# Mutating an antibody Fv against an Amphi-Trp domain-containing protein

The target is an Amphi-Trp domain-containing protein from Rhodobacterales: MGNSKTSFRHDSLQDAKTLKSLLSSLSKGFSKGELTLSDDDDELVLETGELMNLRIKAEREDGRCVFSLRVTWADPAEAPHAKGTPRIDV

The starting Fv, with heavy (HC) and light (LC) chains each numbered sequentially, is: VH: QVQLVQSGAEVKKPGASVKVSCKAFGYTFTSRKIHWVRQAPGQGLEWVGWIYPNSGRTNYAQKFQGRVTMTRDTSISTAYMELSRLRSDDTAVYYCARDVILLILQTLEVYWGQGTMVTVSS VL: DIQMTQSPSSVSASVGDRVTIACRASQSIGKDLNWYQQRPGKAPQLLIYAASKLASGVPSRFSGSGSGTDFTLTINSLQPEDFATYYCQQDYSYPWTFGGGTKLEIK

Every structure and every effect on binding described here comes from computation, not experiment.

## Round 1: HC Y52->T

HC Y52, in CDR-H2, hydrogen-bonds to target E34 and rests against both E34 and E47. What is the predicted effect of threonine here on binding?

Result: Neutral. The starting design remains the template, the best design so far and the one each mutation is made on. T52 keeps only the packing against target E47, which suggests that the ring and its hydrogen bond are dispensable.

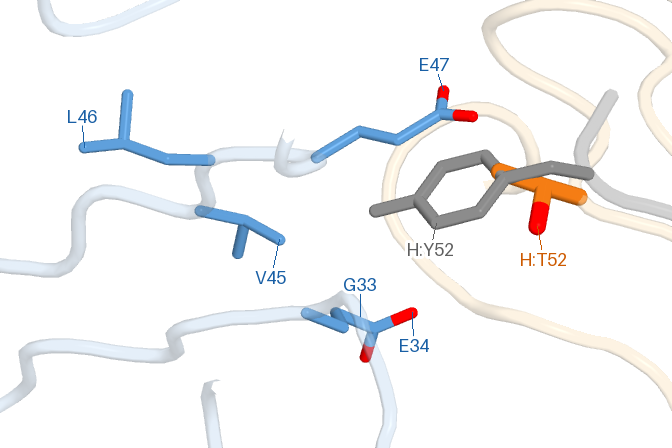
HC Y52->T near target E34, V45 and E47, with the old side chain gray, the new one orange and target residues blue. Here and below, any dashes link polar atoms that lie close in one sampled model; only those that persist from model to model count as bonds in the text.

## Round 2: HC Y52->N

The same tyrosine, lying against target E34 and E47, now becomes asparagine. Is this variant predicted to outperform the template at binding?

Result: No, it underperforms, and the template stays. No reliable bound structure emerges. Since threonine is tolerated, the position may need some nonpolar surface, which asparagine supplies poorly.

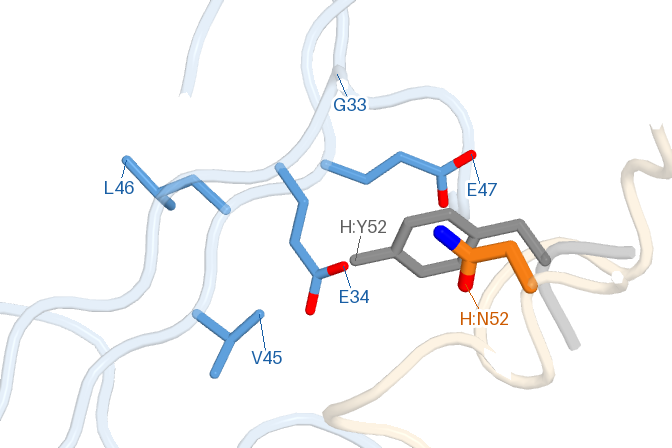
HC Y52->N near target E34, V45 and E47.

## Round 3: HC I104->V

HC I104, in CDR-H3, nestles against target loop residues F8 and H10. Could you say whether valine is a favorable change for modelled binding?

Result: No, unfavorable, so I104 stays. The variant cannot be placed on the target with confidence. Valine is one carbon smaller and may fall short of the two rings.

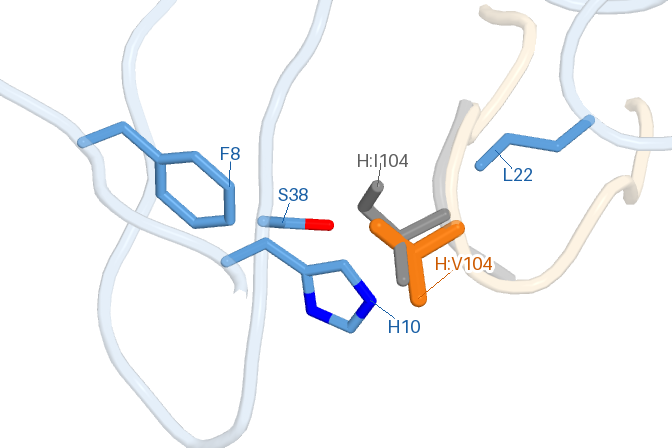
HC I104->V with target F8, H10, L22 and S38.

## Round 4: LC Y92->L

LC Y92, in CDR-L3, only grazes target S31. Would leucine be a step backward for this binder?

Result: No, the prediction is more like standing still, and the template is unchanged. L92 also just brushes target S31, so this position probably contributes little.

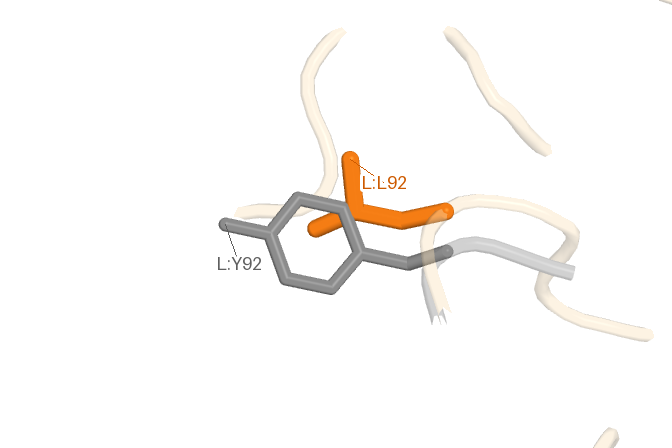
LC Y92->L, with no target residue near enough to be drawn.

## Round 5: LC D91->Q

LC D91, in CDR-L3, forms a salt bridge with K28 on a target helix. Is predicted binding gained or reduced with glutamine?

Result: Reduced, and D91 is retained. The variant's bound arrangement is uncertain, but a neutral amide cannot form a salt bridge, so the lost charge pairing is a likely cause.

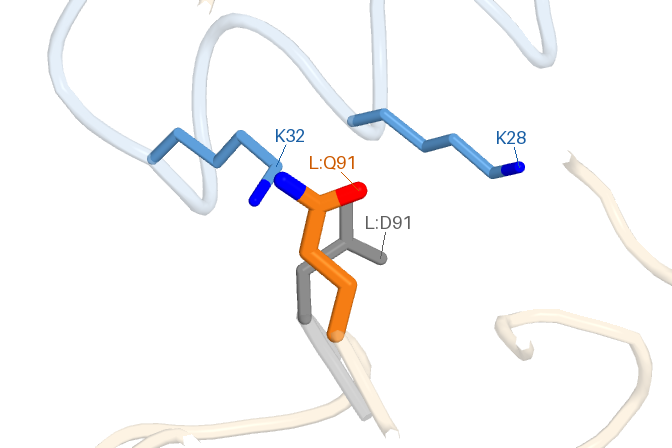
LC D91->Q beside target K28 and K32.

## Round 6: HC L103->I

HC L103, in CDR-H3, sits between target helix residues S25 and L26 and strand residues L35, T36 and L37. Its backbone hydrogen-bonds to S25 and to the backbone of T36. If you are deciding whether to order the isoleucine variant, should you expect better or worse binding than the template's?

Result: Far better; predicted binding improves greatly, and this variant becomes the template. I103 has the same neighbors and hydrogen bonds, so the contacts do not explain the gain. Perhaps a side chain that branches next to the backbone suits the strand-like pairing with target T36.

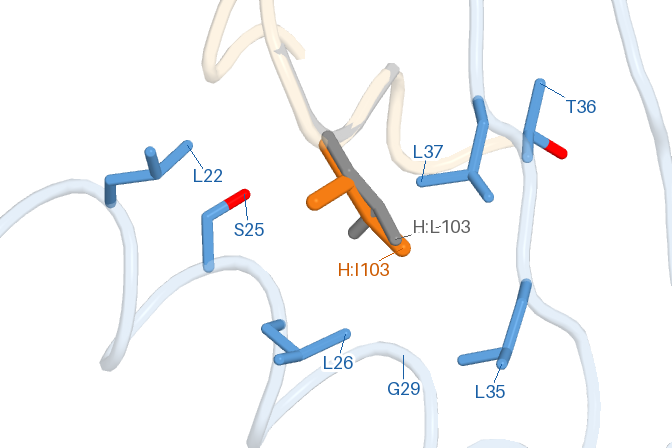
HC L103->I among target S25, L26, L35, T36 and L37.

## Round 7: HC Y52->N

In the new template, HC Y52 still hydrogen-bonds to target E34 and leans on E34 and E47. What is asparagine's predicted effect on binding now?

Result: Negative, and strongly so. Y52 stays. Again there is no trustworthy bound structure, and HC I103 apparently cannot make up for whatever asparagine costs.

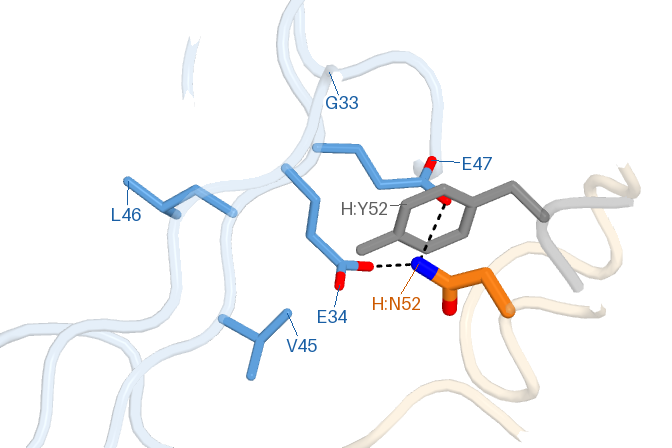
HC Y52->N alongside target E34, V45 and E47.

## Round 8: HC I104->Q

Glutamine replaces HC I104, the partner of target F8 and H10. Does this variant outperform the template in computed binding?

Result: No, it underperforms by a wide margin and is set aside. Its placement on the target is unresolved. Together with valine, it suggests that this site wants both enough bulk and a nonpolar surface.

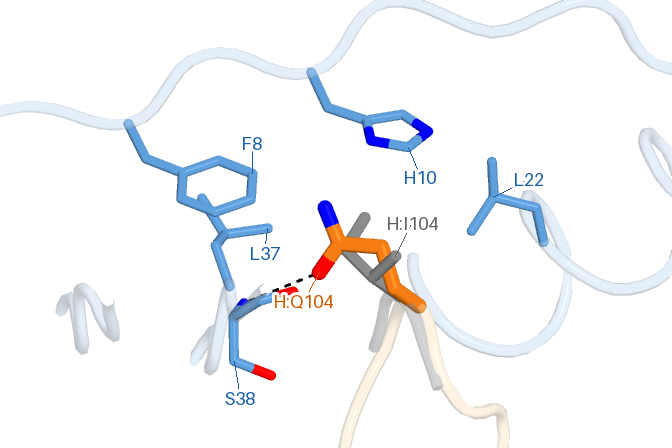
HC I104->Q with target F8, H10, L22, L37 and S38.

## Round 9: HC N54->F

HC N54, in CDR-H2, hydrogen-bonds to target E47. Would you say phenylalanine is a favorable change for binding?

Result: No, it is predicted to be highly unfavorable, and N54 stays. F54 lies against target M1 and A77 and has no bond to E47. Also lost are the hydrogen bonds from HC Y52 to target E34 and from the HC S55 backbone to target E47, along with HC R32's packing against target V45. The bulky ring seems to unsettle a polar network.

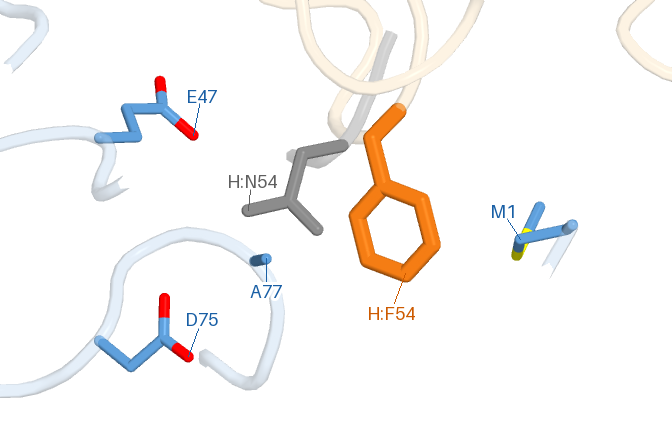
HC N54->F near target M1, E47, D75 and A77.

## Round 10: HC R32->H

HC R32, in CDR-H1, forms salt bridges with target E34 and E43, hydrogen-bonds to T36 and touches V45. Would histidine be a step backward?

Result: No, a predicted step forward, and H32 joins I103 in the template. It hydrogen-bonds to target E34 and packs against E34, T36 and V45, while HC Y52 loses its hydrogen bond to E34. A compact ring fitted to these strands may be worth more than a flexible arginine's salt bridges.

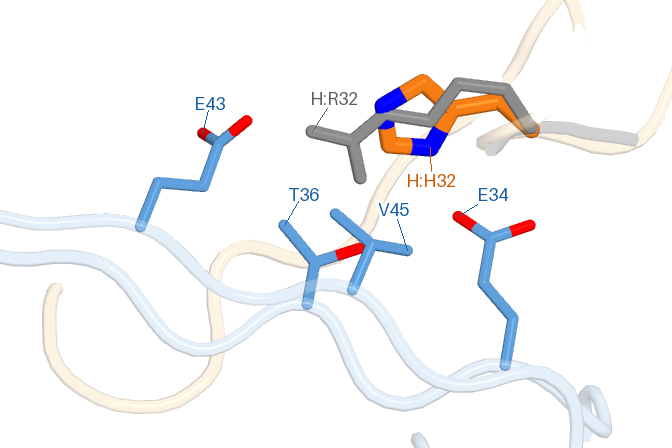
HC R32->H facing target E34, T36, E43 and V45.

## Round 11: LC Y94->E

LC Y94, in CDR-L3, rests against target K32. Is binding expected to be gained or reduced with glutamate?

Result: Neither; it is about unchanged, and Y94 stays. Despite its negative charge, E94 finds no lasting target contact. The salt bridges from HC K33 to target E34 and from LC D91 to target K32 also disappear, apparently at little net cost.

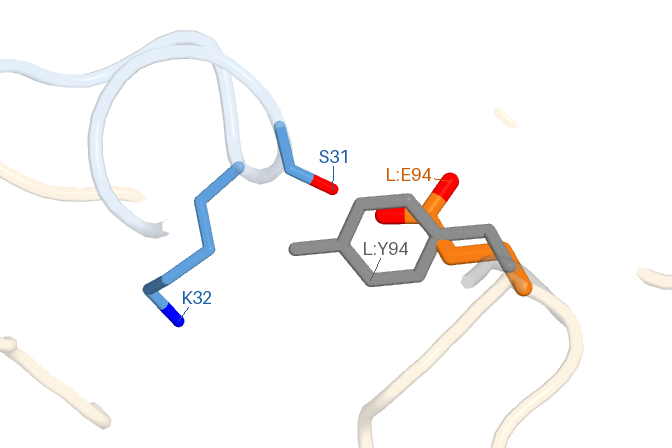
LC Y94->E near target S31 and K32.

## Round 12: LC Y94->W

Tryptophan now replaces the same tyrosine beside target K32. Before ordering this variant, would you expect it to bind better or worse than the template?

Result: Neither, it is predicted to be about the same, and the template holds. W94 keeps the contact with target K32. With tyrosine, glutamate and tryptophan faring alike, that contact seems minor.

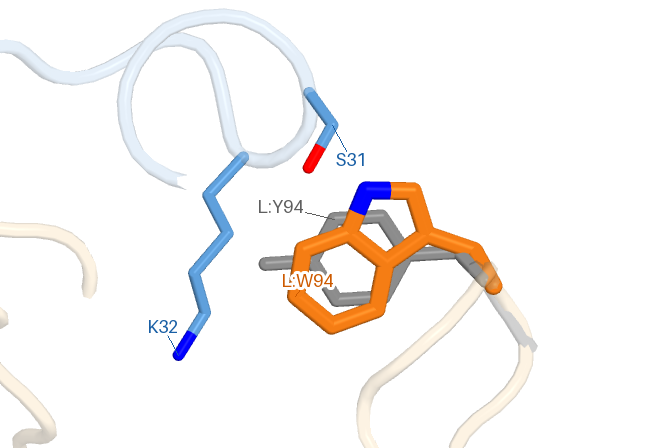
LC Y94->W near target S31 and K32.

## Round 13: HC I103->L

HC I103 contacts target S25, L26, L35 and L37, with backbone hydrogen bonds to S25 and T36. What, does returning to leucine do to predicted binding?

Result: Negative, so I103 stays. L103 keeps both hydrogen bonds but trades packing against target S25 for T36. HC I104 gains a contact with target L37, and LC D91 loses its salt bridge to target K32. The outcome agrees with round 6 and hints that side-chain shape matters here.

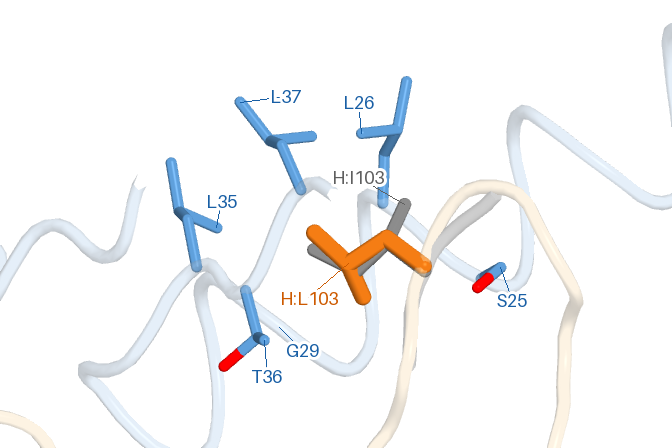
HC I103->L among target S25, L26, L35, T36 and L37.

## Round 14: HC Q106->N

HC Q106, in CDR-H3, hydrogen-bonds to target S21 and lies along the helix at S21 and S25. Does the asparagine variant outperform the template in modelled binding?

Result: No, it underperforms, and Q106 remains. N106 keeps the hydrogen bond and the contact with target S25 but no longer packs against S21. The shorter side chain probably covers the helix less well.

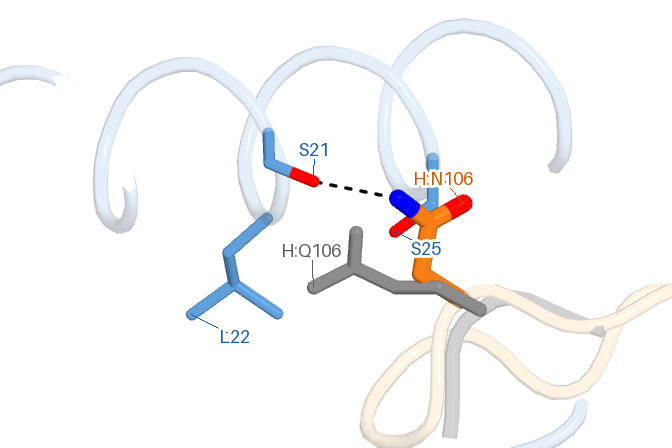
HC Q106->N beside target S21, L22 and S25.

## Round 15: HC L102->H

HC L102, in CDR-H3, leans on target T36. Could you say whether histidine is a favorable change for binding?

Result: Yes, favorable in the prediction, and H102 enters the template. It exchanges the T36 contact for a hydrogen bond to target S38. Elsewhere, HC I104 gains target L37, HC K33 comes near the like-charged target K32, and LC D91 loses its salt bridge to that lysine. A polar ring may suit this hydroxyl-bearing stretch of strand well enough to outweigh those costs.

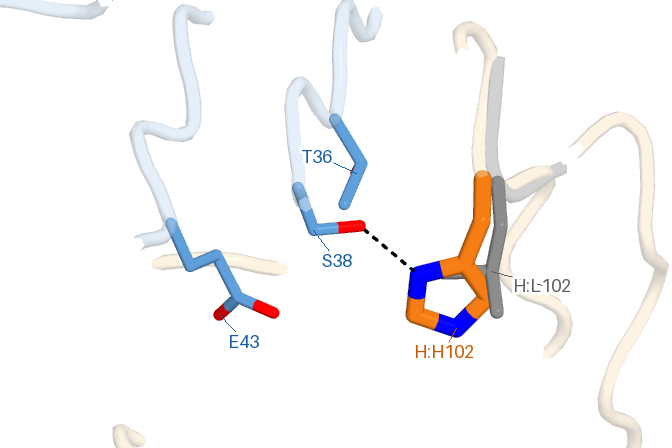
HC L102->H near target T36, S38 and E43.

## Round 16: HC S55->V

HC S55, in CDR-H2, hydrogen-bonds to target E47 through both backbone and side chain, and touches P76. If you order the valine variant, is it expected to bind better or worse than the template?

Result: Worse; predicted binding drops, and S55 stays. V55 touches only target A77, HC N54 loses its bond to target E47, and HC H32 loses contact with target T36. HC Y52 and LC D91 regain their bonds to target E34 and K32 respectively, and the like-charge encounter at HC K33 goes away. These gains apparently cannot replace the hydrogen bonds around E47.

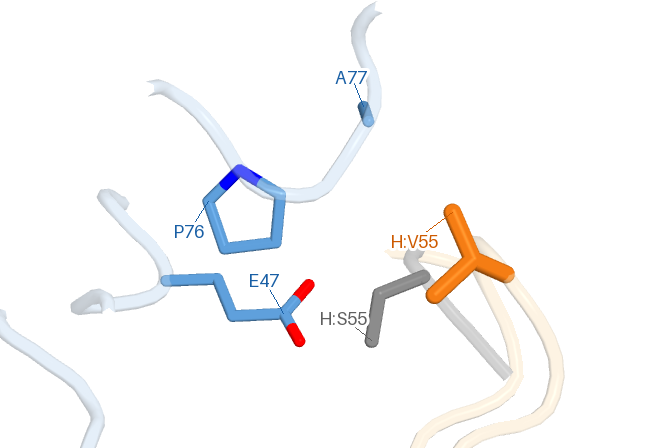
HC S55->V near target E47, P76 and A77.

## The final design and what this target wants

The best design carries HC R32->H + L102->H + L103->I and is predicted to bind far better than the start, with a confidently modelled interface.

Its sequence is: VH: QVQLVQSGAEVKKPGASVKVSCKAFGYTFTSHKIHWVRQAPGQGLEWVGWIYPNSGRTNYAQKFQGRVTMTRDTSISTAYMELSRLRSDDTAVYYCARDVIHIILQTLEVYWGQGTMVTVSS VL: DIQMTQSPSSVSASVGDRVTIACRASQSIGKDLNWYQQRPGKAPQLLIYAASKLASGVPSRFSGSGSGTDFTLTINSLQPEDFATYYCQQDYSYPWTFGGGTKLEIK

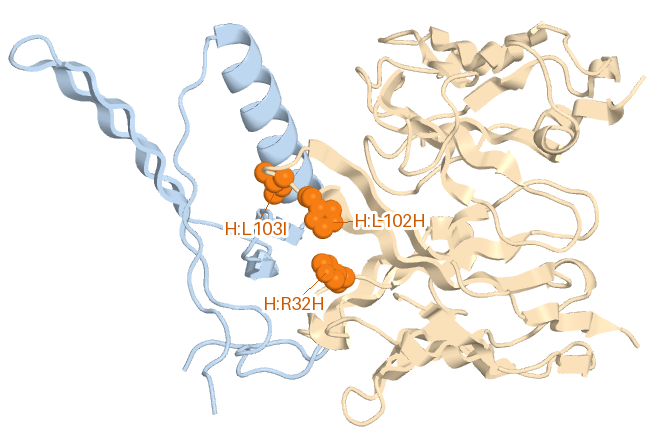
The whole final complex, with the target pale blue, the binder pale orange and the side chains that differ from the start as orange spheres.

The predictions favor a nonpolar center in CDR-H3: isoleucine at HC 103, between the target's helix and strand, and at HC 104, against target F8, H10 and L37. On either side they favor hydrogen-bonding groups, with histidine at HC 102 for target S38 and glutamine at HC 106 for target S21.

Around that center, they favor histidine over arginine at HC 32, facing target E34, T36 and V45, and a negative charge at LC 91 for target K28. Target E47 is well served by the small polar HC N54 and S55, alongside a salt bridge from HC R57, which is not varied here. HC 52 accepts tyrosine or threonine, and LC 92 and 94 tolerate the substitutions tried.

The predictions argue against hydrophobic replacements at HC 54 and 55, asparagine at HC 52 or 106, leucine at HC 103, valine or glutamine at HC 104, and glutamine at LC 91.